# Reading a nanobody interface with CbpM

The target is the chaperone modulatory protein CbpM from Paucimonas lemoignei. Its binding site is a mostly helical surface, bordered by loops and a short strand.

Target sequence: MVNVADWLWLNDEGFCSAQHLLEYSGLAADELDDLVENGVITPIDKTSRPQSFQLHYISVARLARRLRDDFELDRRGITLAMTLINRINELESERNRLRARLIHNRANYG

Starting nanobody: QVQLVESGGGLVQAEGSLRLSCLVSGDVSNFDVMGWYRQAPGKQREFVARIIDEDIIEYADSVRGRFTISKDNSKKTLYLQMGSLQPEDTAVYYCRLYSRRSYWGQGTQVTVSS

Structures and changes in binding are all computed, and none is confirmed by measurement. Residues are numbered sequentially, not by an antibody scheme. Each step edits the reference, meaning the best design so far, and is compared with it.

## 1. Glu58→His and Ser99→Gly

Do these edits compromise binding? They don't; they are predicted to strengthen it. In the binder's CDR2, Glu58 rests against target Trp9, whereas histidine only grazes Trp9 and Tyr24. Position 99, in CDR3, stays peripheral. Binder Arg96 gains a salt bridge to target Glu13, which may help, though neither edit can be credited alone. Both carry forward into the new reference.

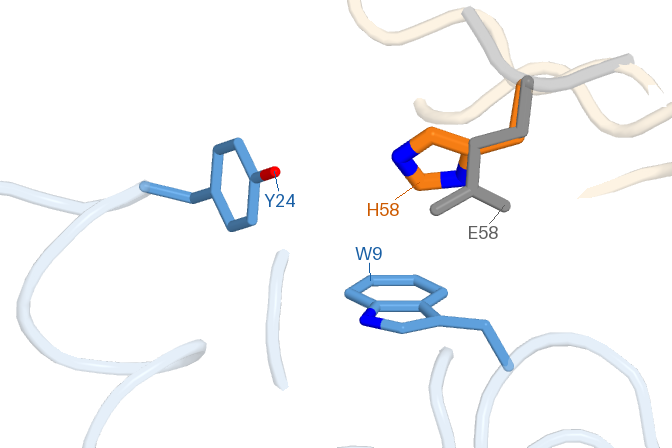
Glu58→His beside target Trp9 and Tyr24, with the old side chain gray, the new one orange and target residues blue. Each close-up shows one of several predicted models, with close polar atoms joined by dashes; some don't hold up in repeat predictions, and the text doesn't count them.

## 2. Ile56→Tyr and Arg96→Lys

Does this pair damage the interface? Yes, predicted binding suffers. Tyrosine reaches target Glu23 but gives up isoleucine's contact with Arg62. Lysine keeps the Glu13 salt bridge without arginine's hydrogen bonds to the target backbone. The pose shifts, and binder Asp53 and Asp55 lose their respective links to target Ser59 and Arg62.

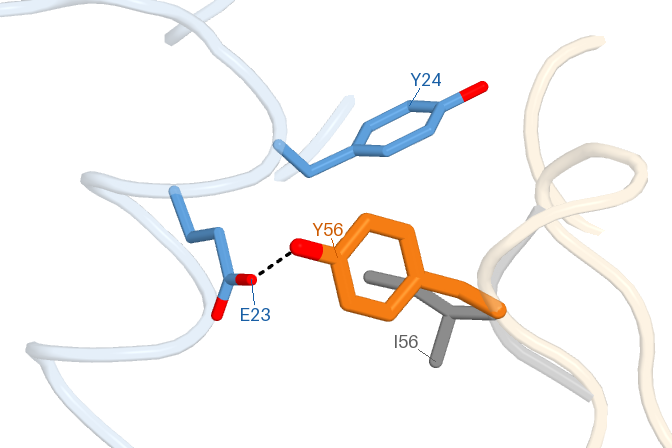
Ile56→Tyr near target Glu23 and Tyr24, with the old binder laid onto the new pose.

## 3. Asp32→Asn, Gly99→Ser and Arg100→Pro

If only improvements are worth making, does this variant qualify? It doesn't; predicted binding is flat. Asn32, in CDR1, meets target Ser59 as aspartate does, and Pro100 loses a backbone hydrogen bond to target Gln54. Neither original charge seems essential, but the reference stays.

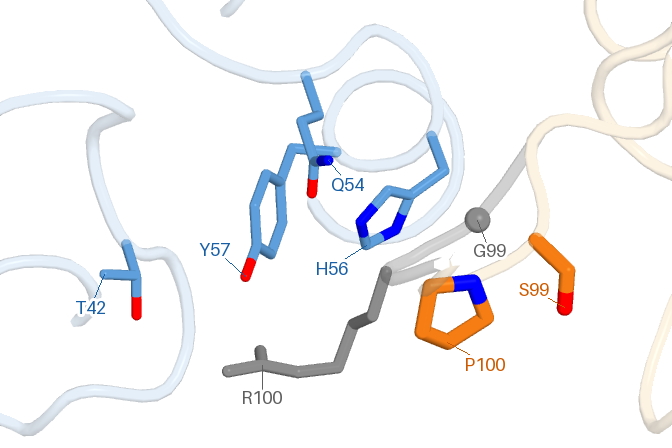
Arg100→Pro and Gly99→Ser near target Gln54 and His56.

## 4. Ile52→Asp and Ile56→Leu

Would one expect this variant to bind less well? Yes, far weaker binding is predicted, and no reliable pose emerges. In the reference, binder Ile52 lies against target Ile58. Placing a charge beside that hydrocarbon is plausibly costly, although the leucine may contribute.

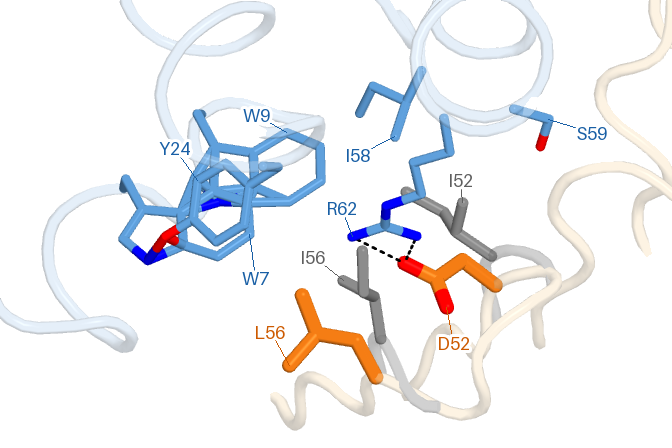
Ile52→Asp and Ile56→Leu with target Tyr24, Ile58 and Arg62.

## 5. Arg50→Leu and Ile52→Val

Should this count as a downgrade? Yes, a predicted downgrade. These smaller CDR2 residues still touch target Leu55 and Ile58, but leucine cannot replace arginine's hydrogen bond to the backbone of target Trp9. The binder shifts, losing its Asp53 bond to Ser59 and its Arg96 bridge to Glu13.

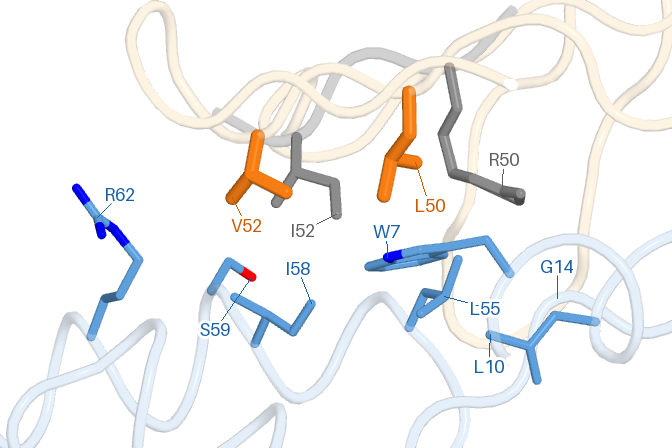
Arg50→Leu and Ile52→Val near target Leu55 and Ile58.

## 6. Asp32→Asn, Gly99→Thr and Arg100→Pro

Is binding compromised here? No, it is predicted to stay about level. This time Pro100 keeps the backbone bond to target Gln54 and leans on His56, while Thr99 makes only glancing contact. The reference is unchanged.

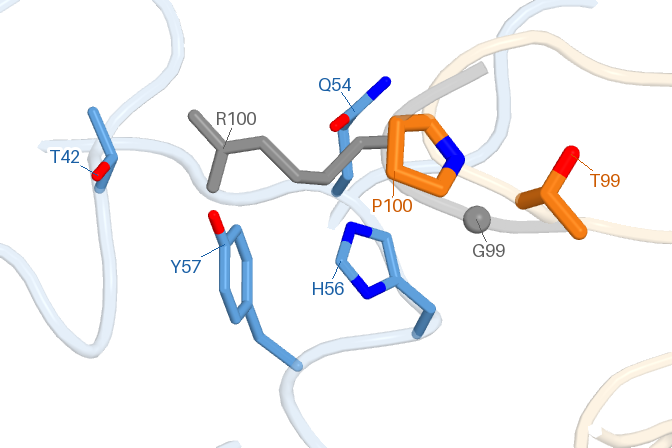
Arg100→Pro and Gly99→Thr near target Gln54 and His56.

## 7. Asp27→Thr, Val33→Asn and Arg100→Ser

Do these edits harm the interface? Yes, modelled binding suffers. Positions 27 and 100 keep their contacts, which casts suspicion on CDR1 position 33. Valine fits against target Leu55 and His56, whereas asparagine hydrogen-bonds to Ser59, and binder Asp32 loses touch with that serine. A new polar bond may not repay lost packing.

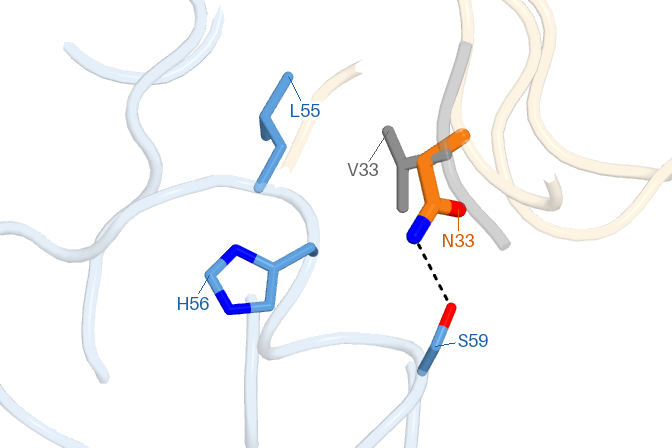
Val33→Asn with target Leu55, His56 and Ser59.

## 8. Asp32→Thr, Ile52→Tyr and Gly99→Lys

Does this trio qualify as an improvement? It doesn't; predicted binding falls sharply, with no dependable pose. Tyrosine may be too bulky for Ile52's place against target Ile58, but there are no contacts from which to apportion blame.

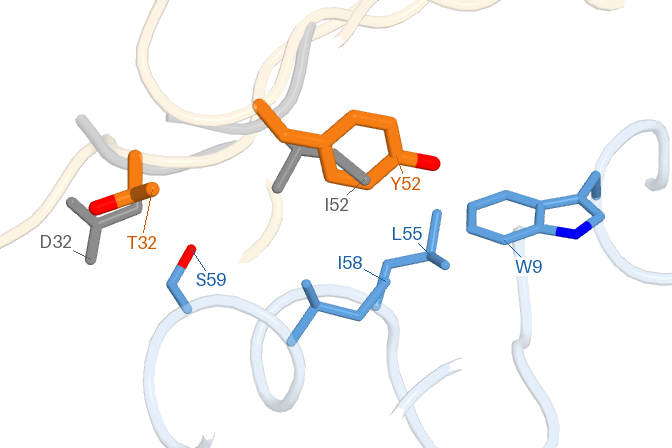
Ile52→Tyr and Asp32→Thr near target Ile58 and Ser59, with the variant laid onto the earlier pose.

## 9. Ile56→Trp, Gly99→Ile and Arg100→Leu

Would one expect this variant to fall behind the reference? Yes, its predicted binding is much weaker. Like tyrosine in step 2, tryptophan sits against target Glu23 and Tyr24, away from Arg62. Again the pose moves, breaking the binder's Asp53 bond to Ser59 and Asp55 bridge to Arg62. Leu100 also loses the bond to target Gln54.

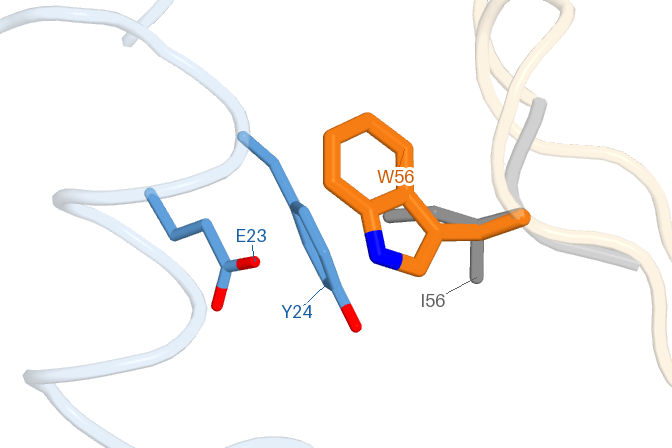
Ile56→Trp near target Glu23 and Tyr24, with the old binder laid onto the new pose.

## 10. Val33→Ile and Asp55→Glu

Is this variant a downgrade? Yes, the prediction says so, although each edit adds just one carbon. Ile33 keeps target Leu55 but loses His56. Glu55 still pairs with target Arg62, yet binder Ile56 no longer rests on that arginine. Side-chain length seems to matter even when the chemistry is preserved.

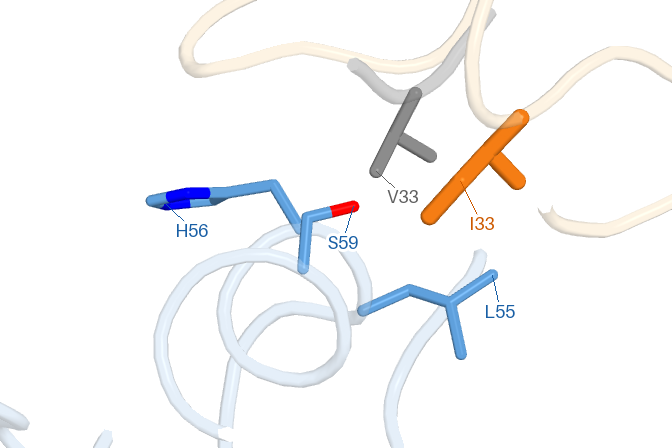
Val33→Ile with target Leu55, His56 and Ser59.

## 11. Tyr98→Lys, Gly99→Thr and Arg100→Gln

Do these CDR3 edits compromise binding? Yes, computed binding weakens. Lysine gives up tyrosine's light touch on target Glu13 and Leu55, and the loop's backbone bond moves from target Gln54 to His56. Other contacts are gained, so the loss has no clear explanation.

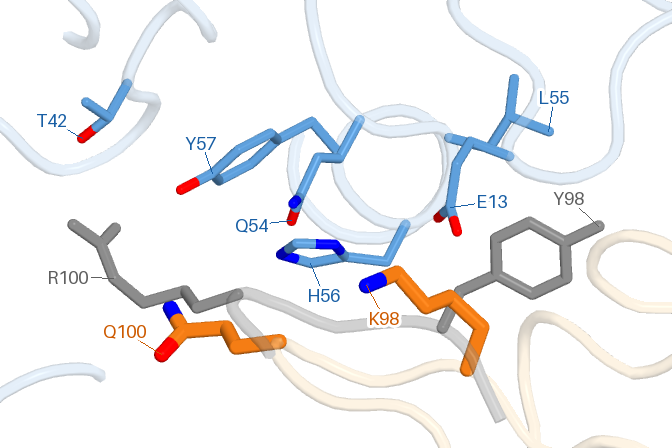
Arg100→Gln and Tyr98→Lys near target Glu13, Gln54, Leu55 and His56.

## 12. Asp27→Met and Arg100→Gln

Does this pair damage the interface? No, binding is predicted to hold. Met27 keeps target Asn96 and reaches Arg99, while Gln100 retains the Gln54 bond and adds one to target Tyr57. The extra contacts bring no clear gain, so the reference stays.

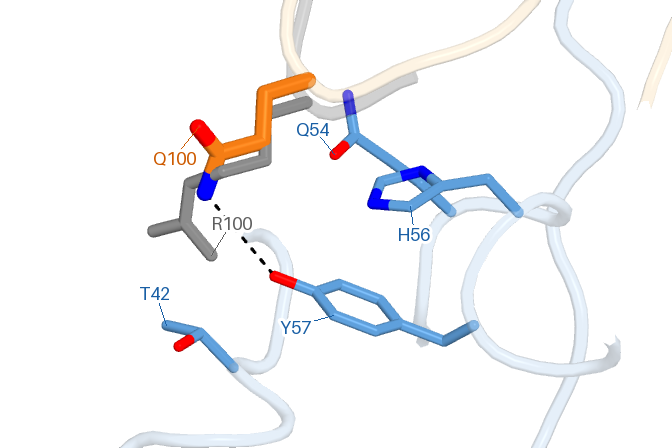
Arg100→Gln near target Gln54 and Tyr57.

## 13. Arg50→Leu and Asp55→Leu

Would this variant earn a place among improvements? It wouldn't; predicted binding goes down. Position 50 again loses its bond to target Trp9, and uncharged leucine at binder position 55 cannot pair with target Arg62. The pose shifts, taking binder Val33 off target Leu55 and His56.

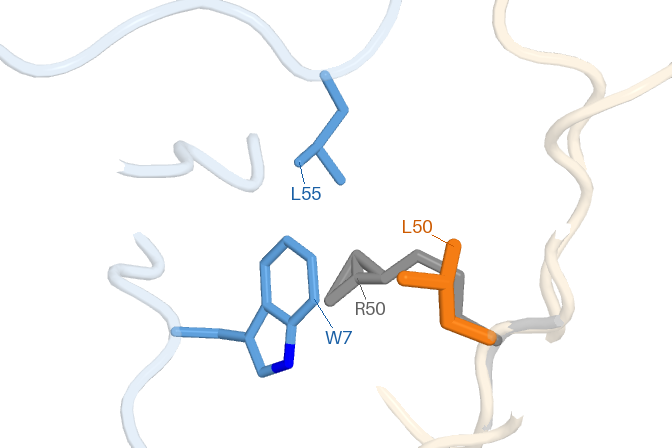
Arg50→Leu near target Trp7 and Leu55, with the old binder laid onto the new pose.

## 14. Ile52→Phe and Gly99→Ala

Would one expect poorer binding here? Yes, far poorer binding is expected. Phenylalanine touches target Leu8 and Leu55 as well as Ile58, but binder Val33, Asp53 and Ile56 each lose a contact. The ring probably gains its packing at its neighbors' expense, while Ala99 remains marginal.

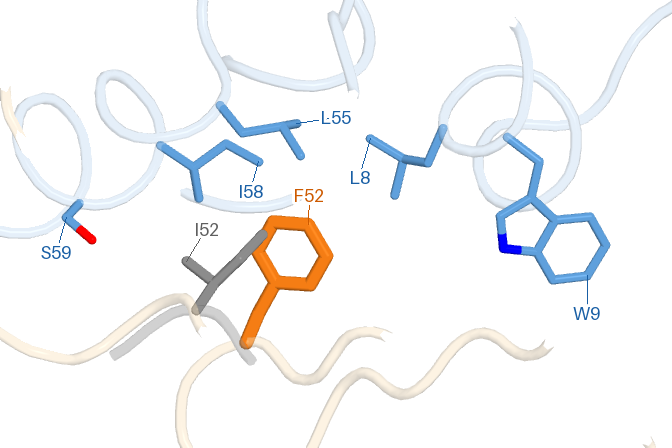
Ile52→Phe among target Leu8, Leu55 and Ile58.

## 15. Asp53→Ser, Ile56→Met and Arg100→Gly

Is this a downgrade from the reference? Yes, a large predicted one. Binder Asp53 holds both target Ser59 and Arg62, and serine holds neither. Met56 keeps Tyr24 but also lets go of Arg62, while Gly100 loses the Gln54 bond. The weakened grip on the arginine is a likely cause.

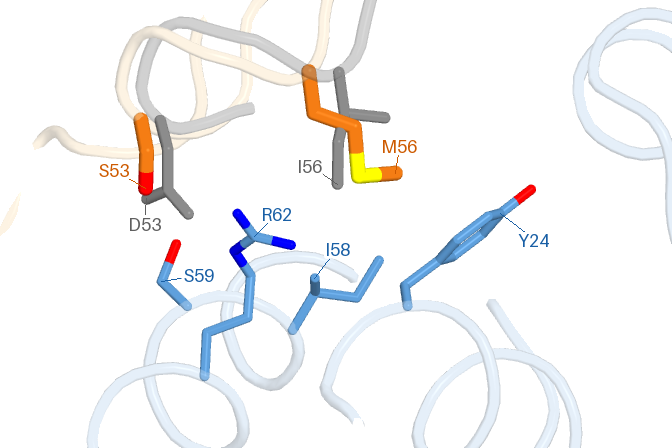
Asp53→Ser and Ile56→Met with target Tyr24, Ser59 and Arg62.

## 16. Ile52→Trp, His58→Asp and Arg96→Ser

Do these edits compromise binding? Yes, severely in the prediction, which finds no trustworthy pose. Tryptophan could crowd target Ile58, aspartate returns an acid beside target Trp9, and serine is too short to replace arginine's bonds to target Asp12 and Glu13. Any of these could contribute.

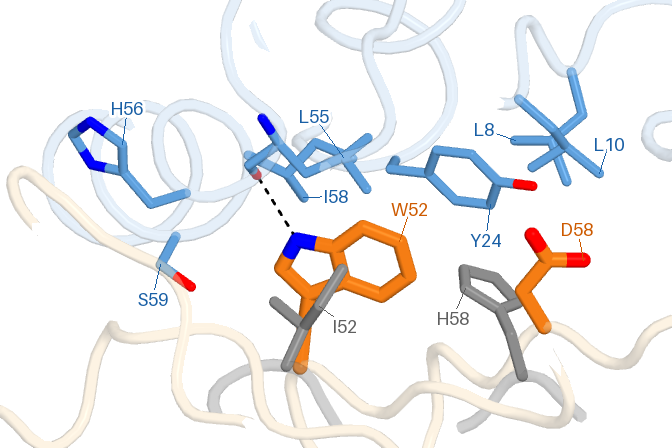
Ile52→Trp and His58→Asp near target Tyr24, Leu55 and Ile58.

## 17. Asp55→Gly and Gly99→Ser

Does the interface suffer? Yes, binding is predicted to weaken. Glycine forfeits the salt bridge to target Arg62, binder Val33 loses its packing, and binder Asp53 releases Ser59. Since Ser99 is tolerated in step 3, the missing acid is the likelier cause.

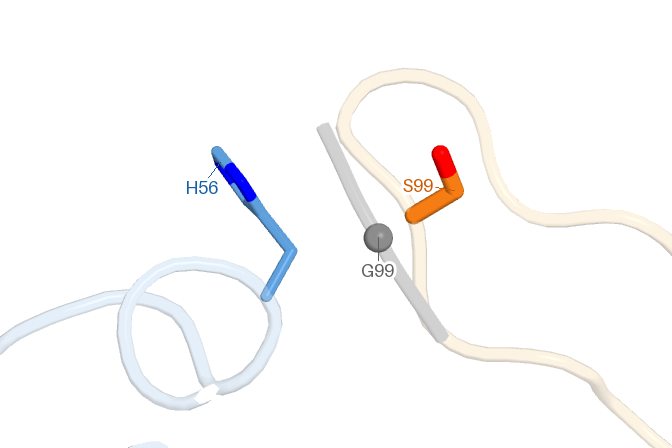
Gly99→Ser near target His56, with the old binder laid onto the new pose.

## 18. Asp32→Asn, Arg50→Phe and Arg100→Pro

Does this variant qualify as an improvement? It does; predicted binding goes up, and all three edits carry forward. Phe50 gives up the Trp9 bond but covers target Val4, Leu8 and Leu55, whereas leucine here reaches only Leu55. Asn32 hydrogen-bonds to target Ser59, and Pro100 holds Gln54 and rests on His56. The gain comes even though binder Arg96 loses its Glu13 salt bridge. Asn32 and Pro100 bring no net gain in steps 3 and 6, so the ring's hydrophobic fit is the likeliest reason, though it is never tried alone.

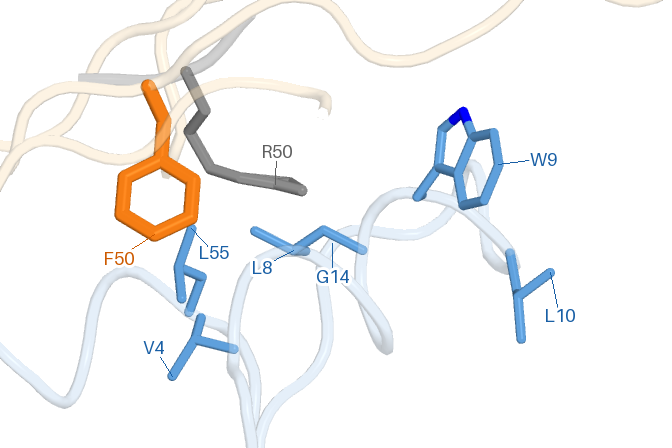
Arg50→Phe among target Val4, Leu8, Trp9 and Leu55.

## What this target wants

The best design combines Asp32→Asn, Arg50→Phe, Glu58→His, Ser99→Gly and Arg100→Pro. It is predicted to bind far better than the start, with moderate confidence in its modelled interface.

Final nanobody: QVQLVESGGGLVQAEGSLRLSCLVSGDVSNFNVMGWYRQAPGKQREFVAFIIDEDIIHYADSVRGRFTISKDNSKKTLYLQMGSLQPEDTAVYYCRLYGPRSYWGQGTQVTVSS

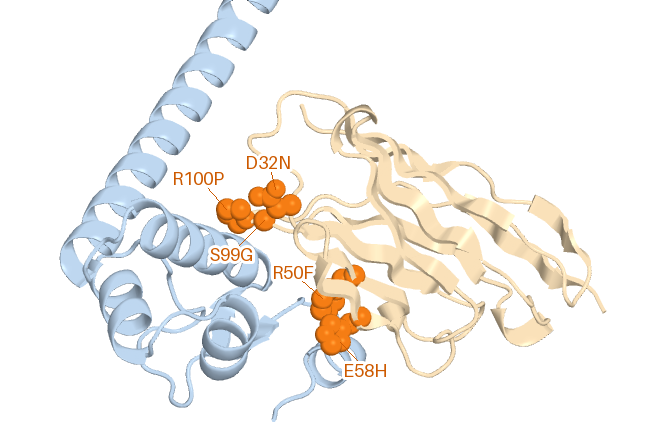
The final complex, with the target pale blue, the binder pale orange and the changed side chains as orange spheres.

Because edits come in groups, the lessons for single positions are inferences. The predictions favor a closely fitted hydrophobic core on the binder: Phe50 over target Val4, Leu8 and Leu55, Ile52 against target Ile58, and compact Val33 on target Leu55 and His56.

Beside it, they favor the binder's short acids Asp53 and Asp55 at target Arg62, with Ile56 lying on that arginine and Tyr24. Binder Asp53 and Asn32 hydrogen-bond to target Ser59, and binder Arg96 holds the backbone of target Asp12 and Glu13. Binder positions 27, 99 and 100 look more permissive, with the CDR3 pair meeting target Gln54 through their backbone.

The predictions disfavor aromatic rings at binder positions 52 and 56, a charge at 52, removal of either CDR2 acid, and extra contacts that displace the ones around them.